# Mutating a nanobody against MJ1618

Target, the uncharacterized protein MJ1618 from Methanocaldococcus jannaschii: MITMKIIKTEYDKIKPYITKDGSIIRELLHPNIYKGVKQSLAEAIVPVGSKTLLHKHYTSEEIYYILEGRGLMTLDNEKFEVKKGDTIYIPPKTPHKIENIGNVPLKILCCSYPPYSHEDTEILE

Starting binder, a 120-residue nanobody: QVQLVESGGGMVQPGGSLRLSCAASGFTSDNSFESWVRRAPGKGPEWVSVIVIKSDPKSYADSVEGRFTISRDNAKNTLYLQMNSLKPEDTALYYCARYIYDGGDSRAYWGQGTQVTVSS

Modelled complex:
């Protein structure tokens, strides 16, 4: 018989924190709470008129999925607009930031493998 | 029907202080955050400060950190921005915004704005 450990998080029970750039972050799933998971998933909300700081991850790759709003993505030397339903792949060691260019919150799901960590992250501005 | 009403703007000399208020009415969800956003002449929106309702985390743009303080009176459903040591570059139309983040689509609500003018 195979016994599966069920790991489910509930959005309303996750306490958000705010980054220096004003983004509101909920860590929806992270190994700091559920040891053994190999990925992390976070929701980031970038307020109107704000942008994330330019940064990179030494080891992690990321996927951004745009849940709501419109953004201007900087990825390495390229800038391009993103909107609801878009998916962006961010390789390791690749400078990136995203700016809210709309009039509603910019909501992003951020999946990271290996899991996101501050130690793996270098702020470039 | 939901409504956000800003007040407290005006003219002030450099170094002066103003306190902005944003009275919210008709909202049924506290699962939200509120923000101050300003728009200077000829410029796009610039985020000033944000607060998460009921959880009390807050943050400030670098340009205002140490001079501005965001706060809420949750009983009155009123958002505040205390602005000290005002500079000419703080001149702008200041908006409060409320963002609701449950129920599928994000919904953003805006006030009409209150003018802050800082000049000699």
């Amino acid at each position: 018989m195979i016994t599966m450990k069920i790991i489910k998080t509930e959005y309303d029970k996750i306490k958000p924190y705010i980054t220096k750039d004003g983004s509101i972050i909920r860590e929806l799933l992270h190994p700091n709470i559920y040891k053994g998971v190999k990925q992390s998933l976070a929701e980031a909300i970038v307020p109107v008129g704000s942008k994330t700081l330019l940064h990179k991850h030494y080891t992690s790759e990321e996927i951004y999925y745009i849940l709501e709003g419109r953004g201007l993505m900087t990825l390495d030397n390229e800038k391009f607009e993103v909107k609801k339903g878009d998916t962006i792949y961010i390789p390791p060691k690749t400078p990136h930031k995203i700016e809210n260019i709309g009039n509603v919150p910019l909501k992003i799901l951020c999946c990271s493998y290996p899991p996101y960590s501050h130690e793996d992250t270098e702020i470039l501005e | 029907q939901v409504q956000l009403v800003e007040s407290g703007g005006g003219m002030v000399q450099p170094g002066g202080s103003l306190r902005l208020s944003c009275a919210a009415s008709g909202f049924t969800s506290d699962n939200s955050f509120e923000s101050w956003v300003r728009r200077a002449p000829g410029k796009g929106p610039e985020w000033v400060s944000v607060i998460v309702i009921k959880s009390d985390p807050k943050s400030y743009a670098d340009s205002v950190e140490g001079r501005f303080t965001i706060s809420r009176d949750n009983a009155k459903n009123t958002l505040y921005l205390q602005m000290n040591s005002l500079k000419p570059e703080d001149t702008a139309l200041y908006y409060c915004a409320r963002y609701i983040y449950d129920g599928g689509d994000s919904r953003a609500y805006w006030g009409q704005g209150t003018q802050v003018t800082v000049s000699s």

The site on the target comprised a hydrophobic strand surface (I18, I24, I45), loops bearing K20, V48 and P105, and the charged residues D12, R26, E68 and K107. The nanobody approached it with all three CDRs and with framework residues P45, W47 and W110. Numbering is sequential along each chain and follows no antibody scheme.

All structures and outcomes here were computed from models of the interface, and none was measured. Each step mutated the template, meaning the best design up to that point.

## Step 1: Y101M+D102R

As a result of Y101M+D102R, predicted affinity increased, and the variant became the template. In CDR3, Y101 had rested against target Y11 and R26, whereas the flexible, nonpolar methionine reached target I45. D102 had lacked a steady partner, while R102 made a backbone hydrogen bond with target K107. Either mutation could have supplied the gain.

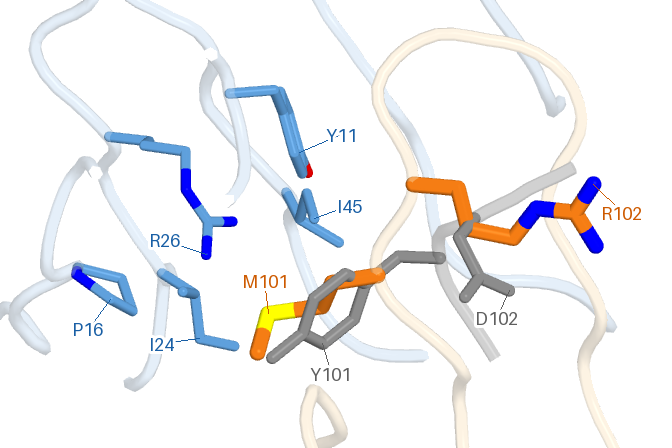
Y101M+D102R near target Y11, R26 and I45, with old side chains in gray, new ones in orange and target residues in blue. Only one of the repeated predictions is pictured each time, with dashes for its possible hydrogen bonds; only those that persist from model to model count as bonds in the text.

## Step 2: N31D+P57D

For modelled binding, N31D+P57D was beneficial, and both mutations were kept. In CDR1, N31 had hydrogen-bonded to target D12 and R26, and the negatively charged aspartate formed a salt bridge with that arginine. CDR2 position 57 lay against target I18 before and after. The charge pair seemed the likelier cause, though it was not isolated.

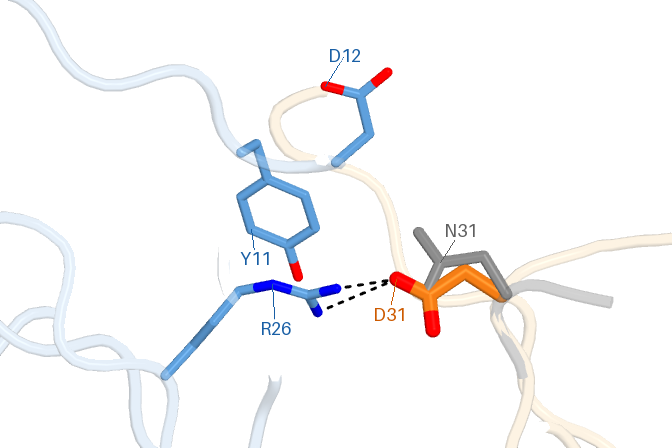
N31D beside target Y11, D12 and R26.

## Step 3: V50L+S59Y

Binding after V50L+S59Y was predicted to be greatly reduced, so the template stayed. In CDR2, V50 had fitted against target I18 and G22, which the longer leucine only grazed. Y59 leaned on target I18 but gave up the serine's hydrogen bonds to the backbone of target T19 and K20. Binder D31 also lost its salt bridge, suggesting that bulk at one or both positions shifted the nanobody.

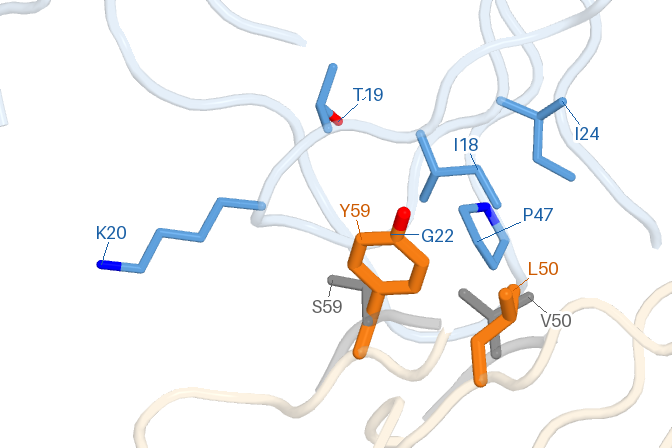
V50L+S59Y among target I18, T19, K20 and G22.

## Step 4: D57Q+D105N

Versus the template, the D57Q+D105N variant was the weaker predicted binder and was dropped. Q57 kept the contact with target I18, added Y17, and hydrogen-bonded to the target backbone at P16 and I18. CDR3 position 105, previously without a steady partner, bonded to target K84. However, binder S59 and W110 lost hydrogen bonds to target T19 and N103, respectively, which may have outweighed these gains.

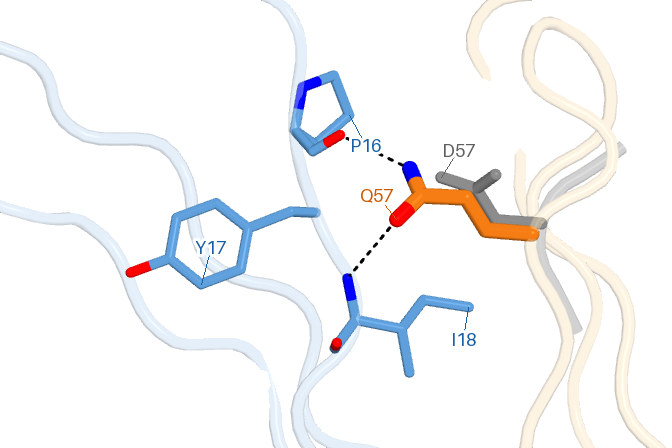
D57Q alongside target P16, Y17 and I18.

## Step 5: D31N+R102G

Judged against the template, the D31N+R102G variant's modelled hold was looser, and neither mutation was kept. N31 traded the salt bridge for hydrogen bonds to target D12 and R26, while G102 preserved the backbone bond to target K107. This again pointed to the charge pair, although the glycine's flexibility might also have mattered.

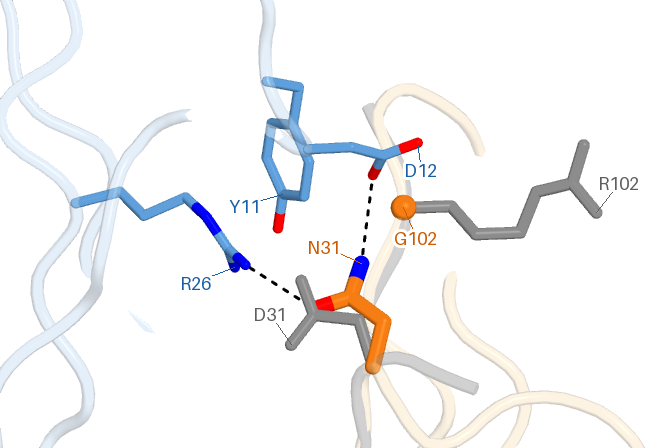
D31N+R102G near target Y11, D12 and R26.

## Step 6: F33V+D57V

With F33V+D57V, binding was expected to be far poorer, and the template stood. F33 in CDR1 had spanned target I24, I45 and P105, but the smaller valine reached only I24. Binder position 57 still touched target I18. Binder D31 lost its salt bridge and W47 its backbone bond to target G49, so the disturbance appeared to spread beyond the mutated residues.

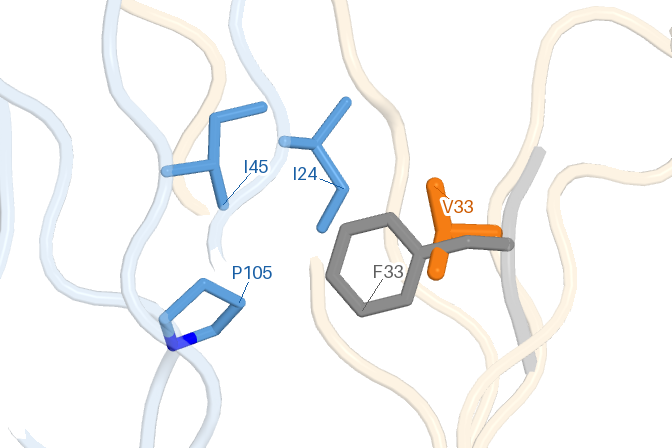
F33V facing target I24, I45 and P105.

## Step 7: V52L+D57Q

As a result of V52L+D57Q, computed affinity rose, giving a new template. In CDR2, V52 had touched only target I18, whereas the longer leucine covered P16, Y17, I18 and I24. Q57 again added target Y17 and the backbone bonds seen in step 4. Since that earlier variant had fared worse, the leucine's wider hydrophobic contact was a plausible contributor.

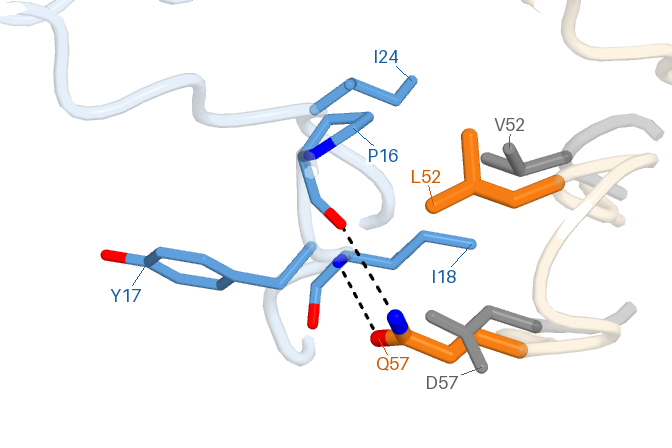
V52L+D57Q against target P16, Y17, I18 and I24.

## Step 8: Q57E+R102G

For predicted binding, Q57E+R102G was neutral, and the template was retained. E57 stayed against target Y17 and I18 without the glutamine's hydrogen bonds. G102 lost the backbone bond to target K107 and only brushed Y11 and D12. Neither replaced side chain appeared essential.

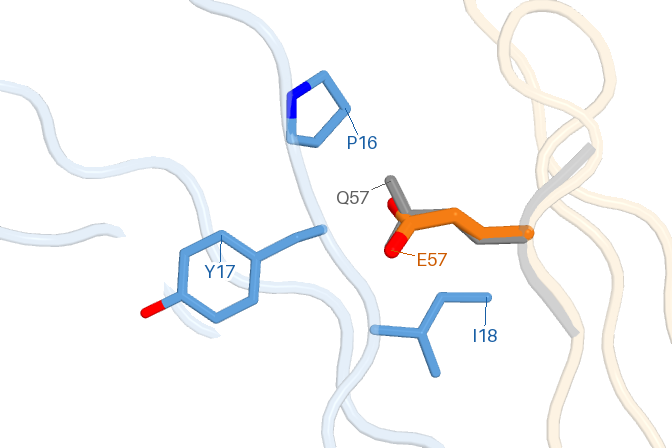
Q57E beside target P16, Y17 and I18.

## Step 9: G103P

Modelled binding after G103P was slightly improved, and the mutation was carried forward. The CDR3 glycine had hardly reached target Y11, while the proline ring settled against it and may have stiffened the loop. Target K107 lost backbone bonds with binder R102 and G104 but gained a hydrogen bond with binder Y99, a trade consistent with a small net gain.

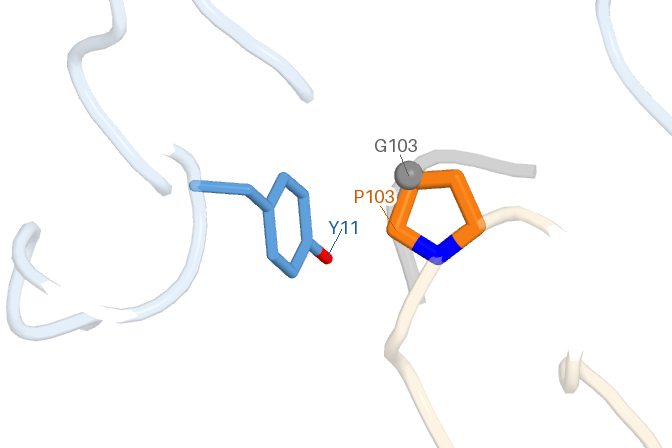
G103P next to target Y11.

## Step 10: R102L

Versus the template, the R102L variant was predicted to bind about equally well, and it was not adopted. R102 had by now formed a salt bridge with target D12, whereas leucine only skimmed Y11 and D12. Either that bridge was worth little, or other changes compensated: binder M101 met target Y11, and binder D31 no longer sat near the like-charged target D12.

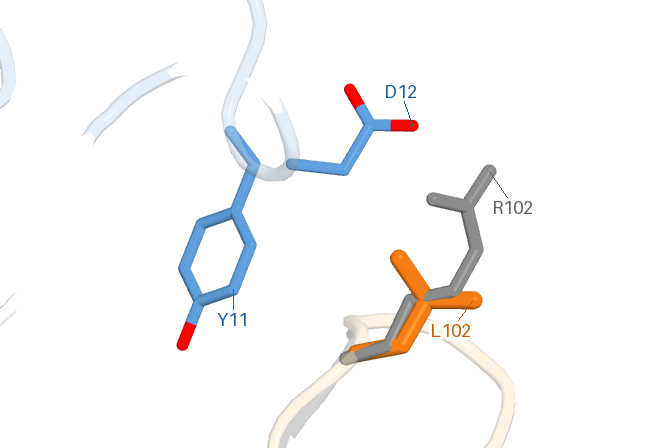
R102L near target Y11 and D12.

## Step 11: S59Q+Y99I

The S59Q+Y99I variant's computed hold was neither firmer nor looser, leaving the template in place. Q59 exchanged the serine's hydrogen bonds for contact with target I18, K20 and G22. In CDR3, Y99 had touched target I45, P105 and K107 and hydrogen-bonded to E68 and K107, while isoleucine retained only P105. New backbone bonds from binder I100 and D105 to target K107 may have offset the losses.

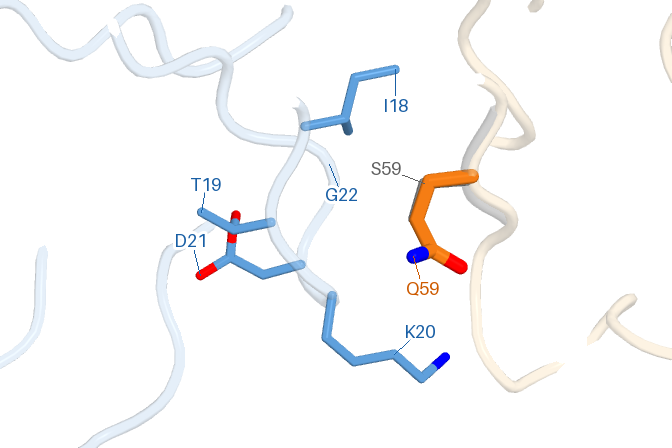
S59Q along target I18 through G22.

## Step 12: Q57A

With Q57A, binding was expected to be comparable, and the template kept its glutamine. Alanine lost the hydrogen bonds and the contact with target Y17 but still touched I18, as binder S59 now did too. The glutamine's polar contacts therefore seemed to add little overall.

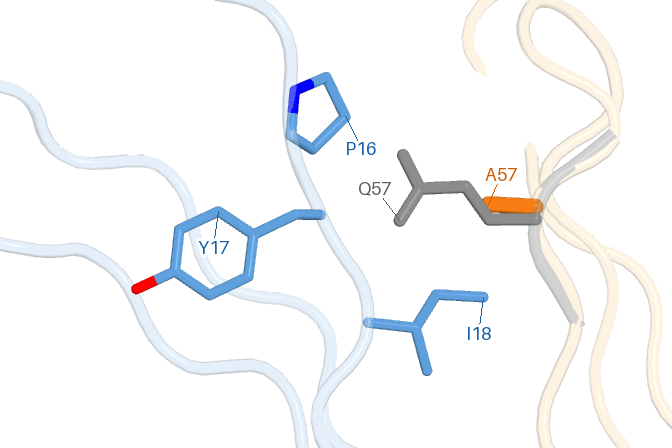
Q57A beside target P16, Y17 and I18.

## Step 13: F33V

After F33V alone, predicted affinity held, and the template was unchanged. Valine again kept target I24 and lost I45 and P105, while binder Y99 shifted toward target P47 and V48. The large loss in step 6 thus probably depended on D57V, the pairing or the earlier template.

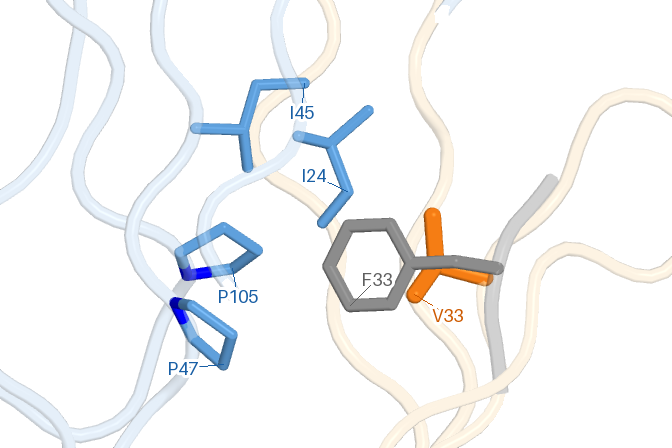
F33V among target I24, I45, P47 and P105.

## Step 14: Q57E+P103A

For modelled binding, Q57E+P103A was neutral, and the pair was set aside. E57 kept contact with target Y17 and I18 and the bond to the I18 backbone, losing the one to P16. A103 still touched target Y11, hinting that a small nonpolar side chain could stand in for proline.

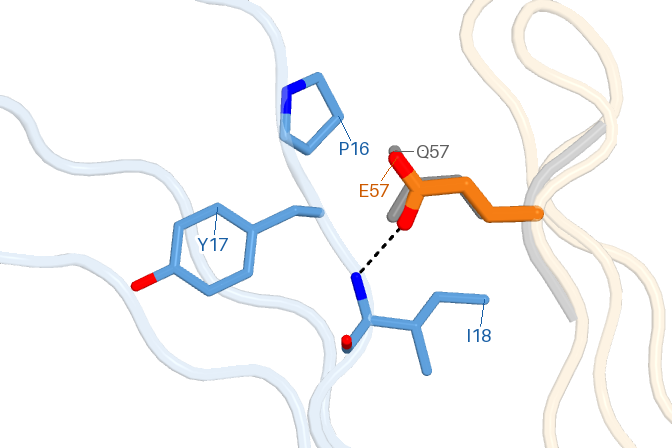
Q57E against target P16, Y17 and I18.

## What MJ1618 wants from a binder

The best design came from step 9 and carried N31D+V52L+P57Q+Y101M+D102R+G103P. It was predicted to bind far better than the start, with a confidently modelled interface.

Final binder: QVQLVESGGGMVQPGGSLRLSCAASGFTSDDSFESWVRRAPGKGPEWVSVILIKSDQKSYADSVEGRFTISRDNAKNTLYLQMNSLKPEDTALYYCARYIMRPGDSRAYWGQGTQVTVSS

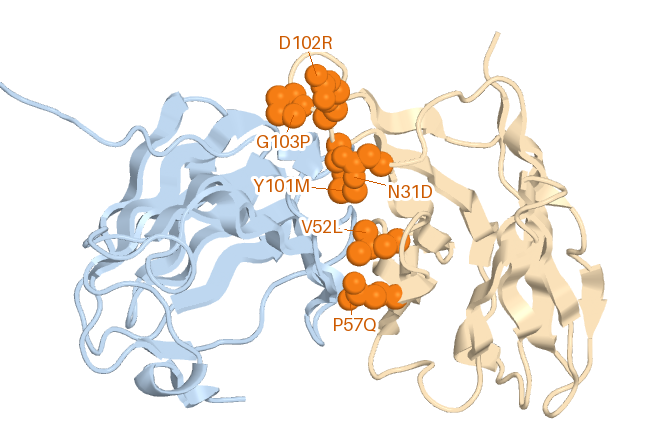
The final complex, with the target in pale blue, the binder in pale orange and side chains that differ from the start as orange spheres.

The predictions favored nonpolar coverage of the target: binder L52 over target I18 and I24, M101 on target I45, and P103 on target Y11. They also favored an aspartate at binder position 31, opposite target R26. Of these mutations, only G103P was tested alone. Framework P45, W47 and W110 met the target loop around V48 in both the starting and final designs, but were never varied.

Binder position 57 tolerated glutamine, glutamate or alanine, position 102 did not need a charge, and position 33 accepted valine in the final template. The predictions argued against enlarging binder V50 and S59 together to leucine and tyrosine, against F33V+D57V, and less strongly against D57Q+D105N and D31N+R102G. Each of these pairs cost contacts away from the mutated positions, so a new local contact was best judged alongside the rest of the interface.